# Mutating a minibinder against a Thermofilum PadR protein

The target is a transcription regulator PadR N-terminal domain-containing protein from Thermofilum.

Target sequence: MHIFMGRFAKNPLTLTILSLLRRRPMTGIEIIEEIEAMTLGFWKPSPGAVYPTLKLLEKNGLVRHEEKGWQKVYYLTDKGRLELEKMCMPGQPETLEDVLSIIEGYVEYLKESGLALKVSAESREKLKKIVEELAKLSSSAQ

Starting binder: SREELLSDLNLIFITTEIAIEKYAEKGENADSEEAKEDAERFPAFLTEQTKKAADILEEMEKQ

In silico complex, binder last:
Amino acid sequence: MHIFMGRFAKNPLTLTILSLLRRRPMTGIEIIEEIEAMTLGFWKPSPGAVYPTLKLLEKNGLVRHEEKGWQKVYYLTDKGRLELEKMCMPGQPETLEDVLSIIEGYVEYLKESGLALKVSAESREKLKKIVEELAKLSSSAQ
Amino acid sequence: SREELLSDLNLIFITTEIAIEKYAEKGENADSEEAKEDAERFPAFLTEQTKKAADILEEMEKQ
Repeated sequence: MHIFMGRFAKNPLTLTILSLLRRRPMTGIEIIEEIEAMTLGFWKPSPGAVYPTLKLLEKNGLVRHEEKGWQKVYYLTDKGRLELEKMCMPGQPETLEDVLSIIEGYVEYLKESGLALKVSAESREKLKKIVEELAKLSSSAQ
Repeated sequence: SREELLSDLNLIFITTEIAIEKYAEKGENADSEEAKEDAERFPAFLTEQTKKAADILEEMEKQ
């Protein structure tokens, strides 16, 4: 089990799809492309994962589609919007301090796991700057 | 607008978390060439995600 699983453990692809559709309606291909773009290619979900997920979300009334030409455009329903709010977590961060604490956790995980040690000296300098920027954001004096 | 900003912040956390997981998973199976390319791209990705989150947090404070 991955250490981040407690926050988004049950349905990370589901949460991502619903969150994207909250921003605007999309086709299945647009969803795949947006996830890939947002993650610089580190995550490109397959059509075999995305389309069955959309079908299940539609069956449960969280998503609907409209035919526009030969394409299915998916929309978040009112039920889907309410369910997304519940799925985003009890105890969602309410302050800047809460959000910064979560980000610091990600950085500490990268340091503890040894992932940061696999990077070049130049990339390590960039990671150092990230840590410095997070420290500035976590300081109320800044 | 606050709901939109919070939703966008959530999306950043979700996608960052999964990207870290995929990076680690791929690194276990990547050849040395893939490992070098990923190691150079991943800090840039984290920098971009951090900047996006900081921009959203700053905007939320104005509201």

All structures are computed, and every verdict on binding comes from a prediction rather than a measurement.

## 1. Binder positions 11, 19 and 21

The mutant p.Leu11Lys/p.Ala19Val/p.Glu21Gln scores far below the starting design, which remains the reference. In the reference, binder Leu11 lies against target Thr16, Ser19, Leu20, Arg23 and Met38, Ala19 meets target Thr39, and Glu21 only grazes the target. The mutant cannot be placed reliably. A lysine in partly nonpolar surroundings beside an arginine is a plausible cause, but the mutations are not separated.

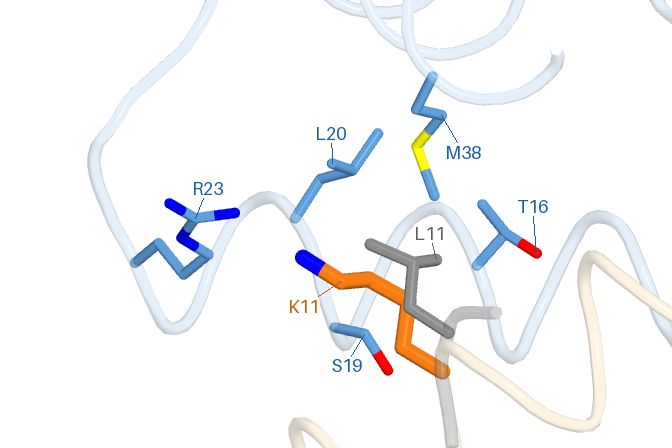
The site of p.Leu11Lys with target Thr16, Ser19, Leu20, Arg23 and Met38, showing the old side chain in gray, the new in orange and target residues in blue. Throughout, dashed lines are the polar contacts of just the one model drawn; the text follows the consensus of the predictions, so the two can differ.

## 2. Binder positions 41 and 57

The predicted effect of p.Arg41Glu/p.Leu57Met is negative. Arg41, in the binder's second helix, hydrogen-bonds to the backbone of target Leu40 and rests against target Phe42. Glutamate cannot donate that bond and makes no lasting contact. Binder Met57 keeps target Val99 but trades Leu96 for Thr95, so either mutation may contribute.

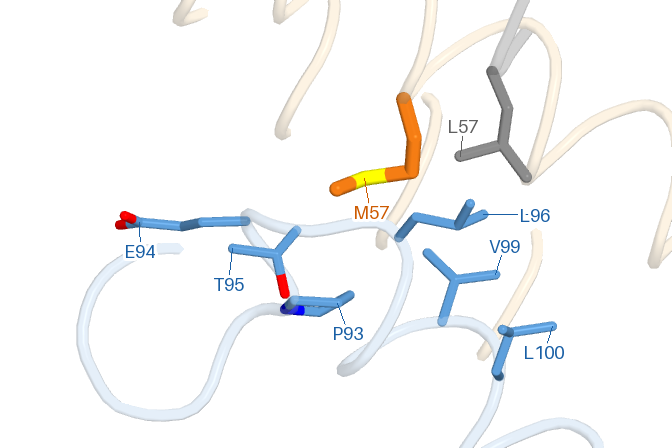
The site of p.Leu57Met with target Thr95, Leu96 and Val99.

## 3. Binder positions 4 and 7

The calculation favors p.Glu4Asp/p.Ser7Ile, which becomes the reference. Near the start of the binder's first helix, Glu4 only brushes target Arg22, whereas Asp4 forms salt bridges with target Arg22 and Arg81. Ile7 retains serine's contact with Arg22 and also reaches target Ser19, Leu84 and Cys88. Charge pairing and added nonpolar packing could both help.

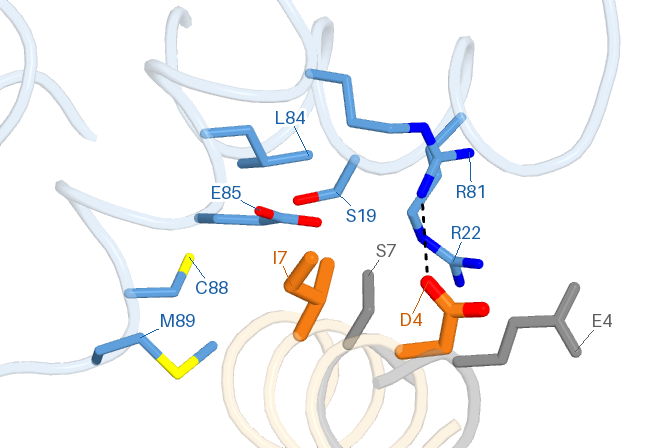
The sites of p.Glu4Asp/p.Ser7Ile with target Ser19, Arg22, Arg81, Leu84 and Cys88.

## 4. Binder positions 11, 13 and 23

With p.Leu11Ile/p.Phe13Tyr/p.Tyr23Arg, the modelled interface deteriorates. The binder moves, and its Tyr13 meets target Met5 instead of the Pro93, Val99, Ile102 and Tyr106 patch that holds phenylalanine. An added hydroxyl may suit that greasy patch poorly. However, binder Ile11 also loses target Met38, and the new arginine loses target Leu115, so the cause is unresolved.

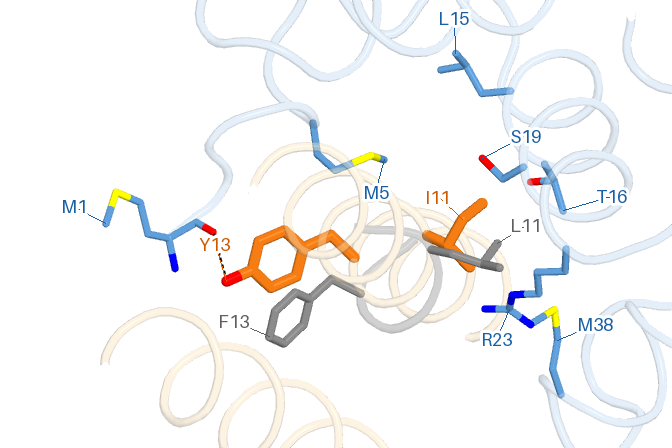
The sites of p.Leu11Ile/p.Phe13Tyr with target Met5, Thr16, Ser19 and Met38.

## 5. Binder positions 3, 23 and 61

The combination p.Glu3Phe/p.Tyr23Ala/p.Glu61Met is predicted to impair binding. Binder Phe3 adds target Met89 to the existing Glu85 contact, and position 61 stays uninvolved. Binder Ala23 keeps target Phe42 but loses Leu115, as arginine did, suggesting that tyrosine's ring helps span them. The binder also resettles, drawing its Phe13 away from target Pro93 and Ile102.

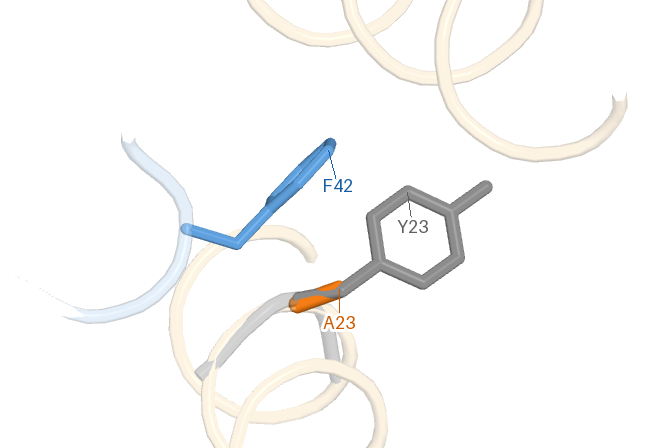
The site of p.Tyr23Ala with target Phe42, the old binder superimposed on the new pose.

## 6. Binder position 18

On its own, p.Ile18Val scores above the reference and is carried forward. Valine touches target Pro12 and Trp43, just as isoleucine does. Elsewhere, binder Phe45 gains target Phe42 while binder Ala19 loses target Thr39. The smaller side chain may fit more comfortably, though the contacts offer no clear explanation.

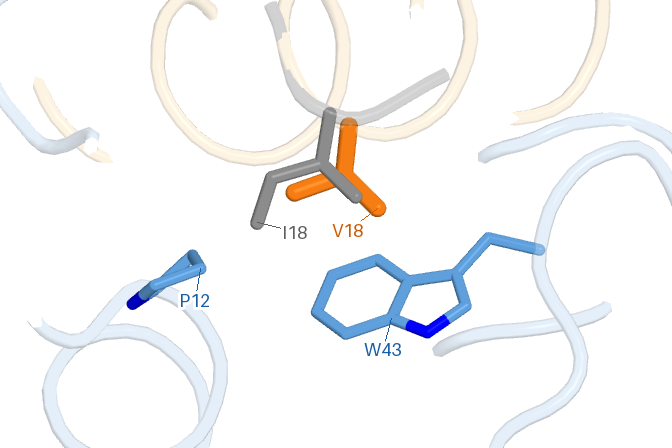
The site of p.Ile18Val with target Pro12 and Trp43.

## 7. Binder positions 9 and 58

The pair p.Leu9Lys/p.Glu58Asp is disfavored by the calculation. Binder Leu9 and Glu58 merely skim target Pro93 and Leu137, respectively, and neither replacement engages the target. Yet the binder shifts, with its Phe13 losing target Val99 and Ile102. Residues at the rim may therefore influence how the central ones sit.

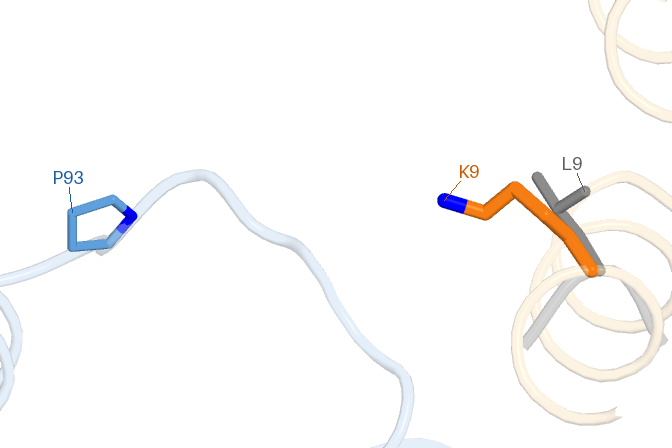
The site of p.Leu9Lys with target Pro93.

## 8. Binder positions 8, 13 and 24

For p.Asp8Ser/p.Phe13Met/p.Ala24Lys, the predicted effect is strongly negative. No trustworthy complex emerges, so only the old contacts can guide us. The mutations remove binder Asp8's salt bridge to target Arg23, take the ring from binder Phe13, and put a long, charged side chain where Ala24 grazes target Tyr109 and Leu115. Any of these could be costly.

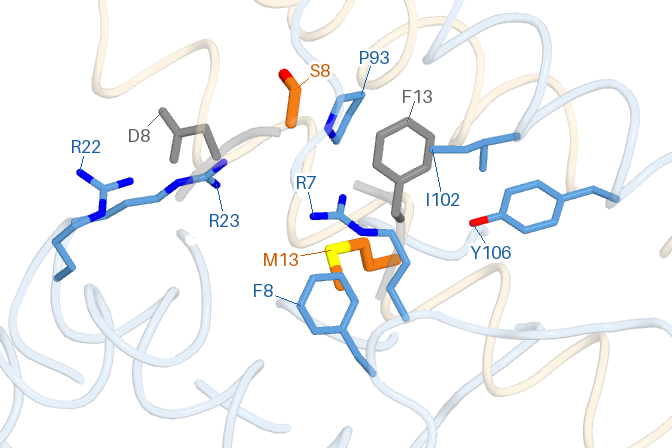
The sites of p.Asp8Ser/p.Phe13Met with target Arg23, Pro93, Ile102 and Tyr106, the mutant superimposed on the earlier pose.

## 9. Binder position 42

The single mutation p.Phe42Tyr scores below the reference. Binder Phe42 sits against the target's own Phe42 and Leu110, and tyrosine keeps only the former. The binder is displaced, and its Phe13 again loses target Val99 and Ile102. The hydroxyl probably brings unwelcome length or polarity to a hydrophobic site.

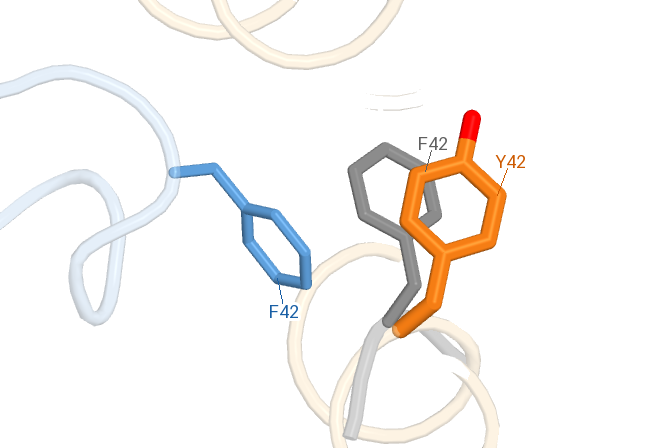
The site of p.Phe42Tyr with target Phe42, the old binder superimposed on the new pose.

## 10. Binder positions 10 and 11

The calculation heavily disfavors p.Asn10Glu/p.Leu11Phe. Both new side chains actually touch more of the target: Glu10 adds target Phe4 and Leu15 to Cys88, and Phe11 adds target Leu20 and Arg23. Meanwhile, binder Ile7 loses target Ser19 and binder Glu17 loses its packing against target Tyr106. A charge among nonpolar neighbors, or crowding by the ring, may outweigh the extra contact.

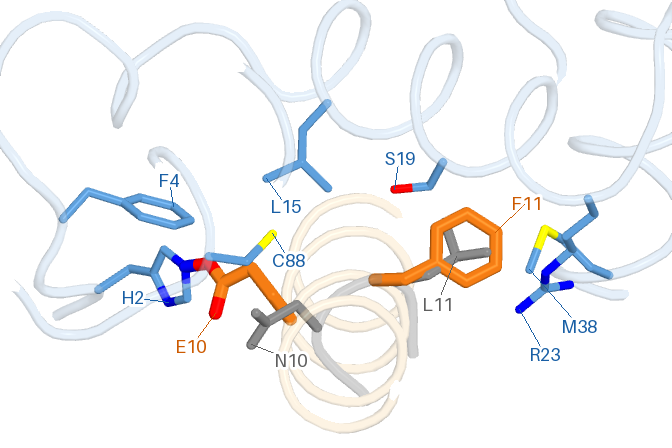
The sites of p.Asn10Glu/p.Leu11Phe with target Phe4, Leu15, Ser19, Arg23, Met38 and Cys88.

## 11. Binder positions 3 and 17

The modelled interface deteriorates with p.Glu3Phe/p.Glu17Tyr. Binder Glu17 lies against target Phe4, Gly6 and Tyr106, and hydrogen-bonds to Tyr106 and the target's Arg7 backbone. Tyrosine keeps none of this, and the binder changes position. Binder Phe3 again reaches target Met89. The lost hydrogen bonds are the likelier cause, although Phe3 cannot be cleared.

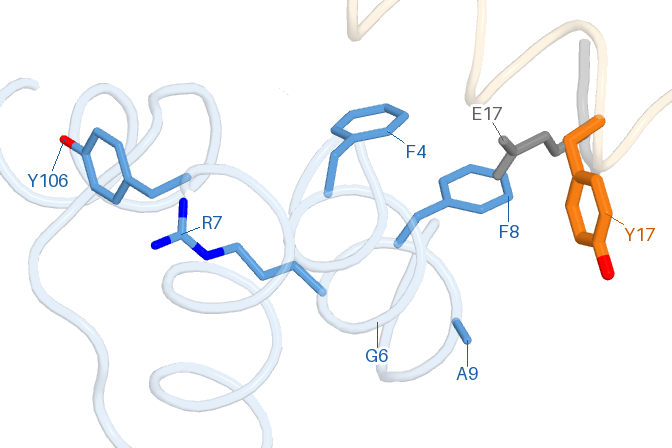
The site of p.Glu17Tyr with target Phe4, Gly6, Arg7 and Tyr106.

## 12. Binder position 7

The reversion p.Ile7Ser has a negative predicted effect. Serine keeps target Arg22 but gives up Ser19, Leu84 and Cys88. Because binder Asp4 is still present, this mutant isolates a benefit of Ile7, presumably from covering that partly hydrophobic surface.

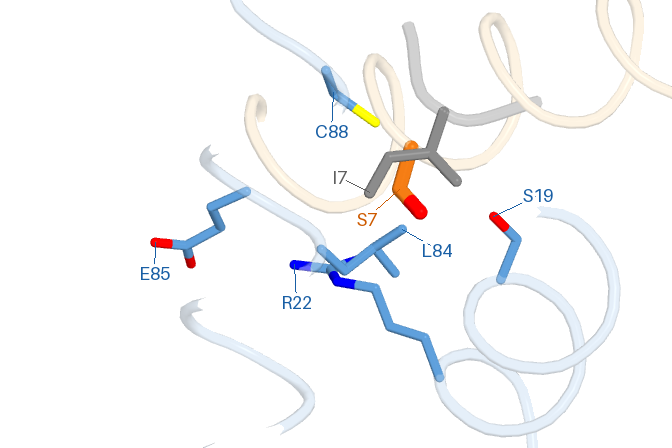
The site of p.Ile7Ser with target Ser19, Arg22, Leu84 and Cys88.

## 13. Binder positions 4 and 7

The mutant p.Asp4Glu/p.Ile7Asp scores below the reference. Binder Glu4 loses the salt bridge to target Arg22, and Asp7 forms one instead. Like serine, though, Asp7 abandons target Ser19, Leu84 and Cys88. Relocating the charge pair apparently does not make up for isoleucine's packing.

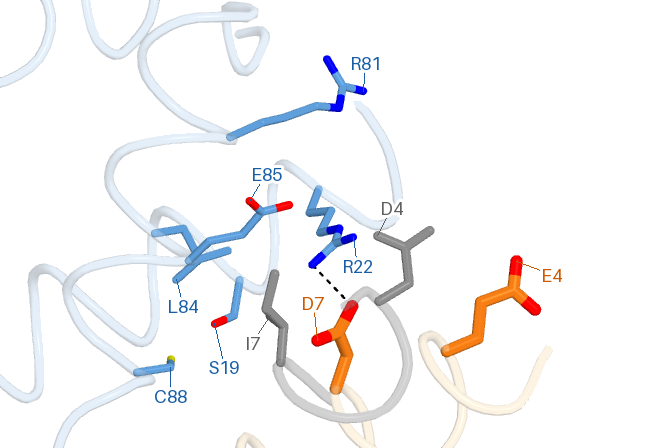
The sites of p.Asp4Glu/p.Ile7Asp with target Ser19, Arg22, Leu84 and Cys88.

## 14. Binder position 14

Introducing p.Ile14Tyr is predicted to impair binding. Isoleucine nestles among target Phe8, Pro12 and Leu15, whereas tyrosine retains only Leu15. A larger residue making less contact suggests a site too confined for the ring.

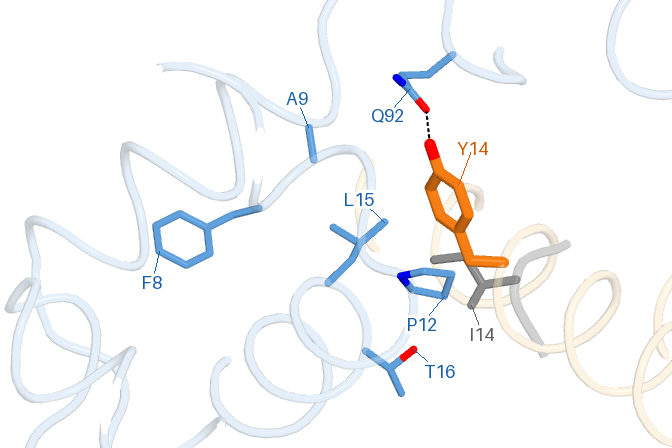
The site of p.Ile14Tyr with target Phe8, Pro12 and Leu15.

## 15. Binder position 46

The calculation disfavors p.Leu46Met. Binder Leu46 leans on target Leu127, while methionine finds no stable partner, and binder Tyr23 also loses target Leu110. Both residues are hydrophobic, so leucine's branched, less flexible shape may be what matters.

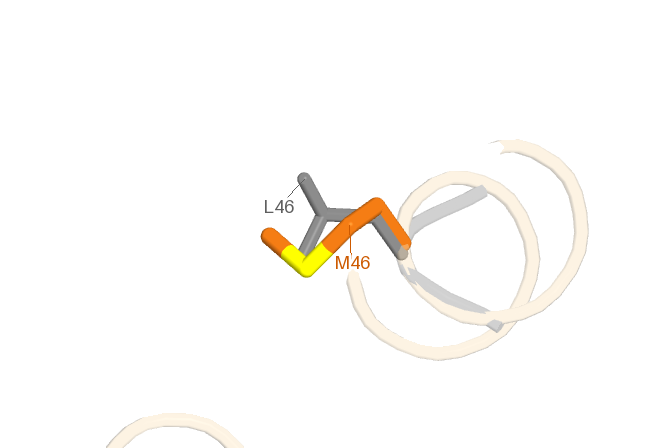
The site of p.Leu46Met, the old binder superimposed on the new pose, with no target residue near enough to draw.

## 16. Binder positions 3, 14 and 42

With p.Glu3Met/p.Ile14Val/p.Phe42Leu, the modelled interface improves, and this mutant becomes the reference. Binder Met3 rests against target Glu85 and Met89, removing a negative charge beside Glu85. Val14 keeps target Phe8, Pro12 and Leu15 and adds Ala9, while Leu42 preserves the contacts with target Phe42 and Leu110. Binder Asn10 also gains a hydrogen bond to the target's Phe8 backbone. Smaller side chains may allow closer seating, but no single mutation can be credited.

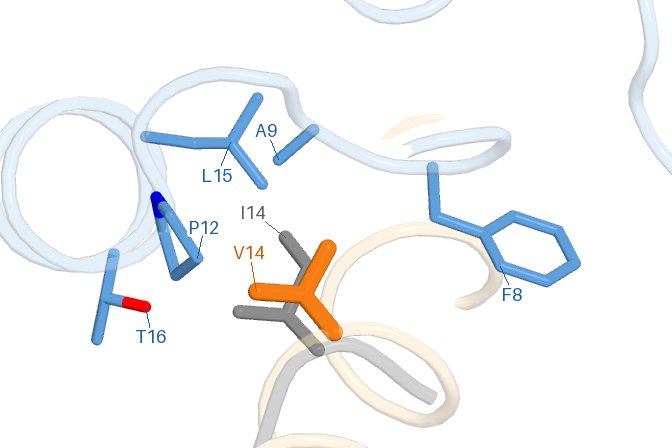
The site of p.Ile14Val with target Phe8, Ala9, Pro12 and Leu15.

## The final design

The best design overall carries p.Glu3Met/p.Glu4Asp/p.Ser7Ile/p.Ile14Val/p.Ile18Val/p.Phe42Leu. It scores far above the starting binder, and its interface is predicted with confidence.

Final binder: SRMDLLIDLNLIFVTTEVAIEKYAEKGENADSEEAKEDAERLPAFLTEQTKKAADILEEMEKQ

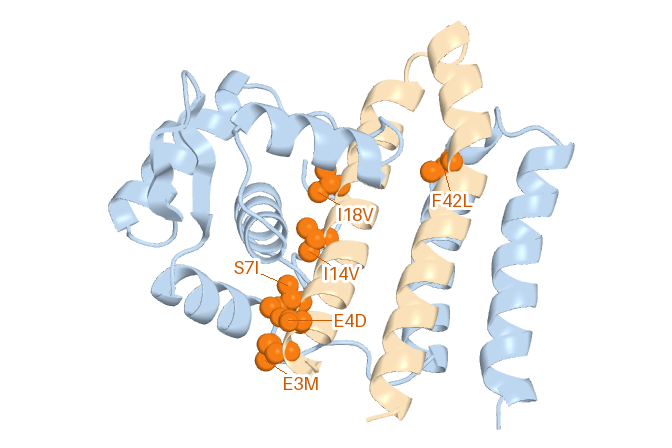
The final complex, with the target pale blue, the binder pale orange and side chains that differ from the start as orange spheres.

## What this target wants from a binder

The predictions favor well-fitted hydrophobic side chains along both binder helices. Single mutations support Ile7 against target Leu84 and Cys88, Val18 against target Pro12 and Trp43, and leucine over methionine at binder position 46. Binder positions 14 and 42 accept valine and leucine, respectively, while tyrosine is disfavored at both.

Combined mutations give weaker support for keeping binder Leu11 against target Met38, Phe13 in the patch around target Val99 and Ile102, and Tyr23 across target Phe42 and Leu115. The same caution applies to the polar contacts: binder Asp4 and Asp8 with target Arg22 and Arg23, binder Glu17 with target Tyr106, and binder Arg41 with the target's Leu40 backbone.

The calculations argue against polar replacements for binder Ile7, extra bulk at snug sites and, more tentatively, new charges at binder positions 9 to 11. They appear to reward fit and matched chemistry more than added contact alone.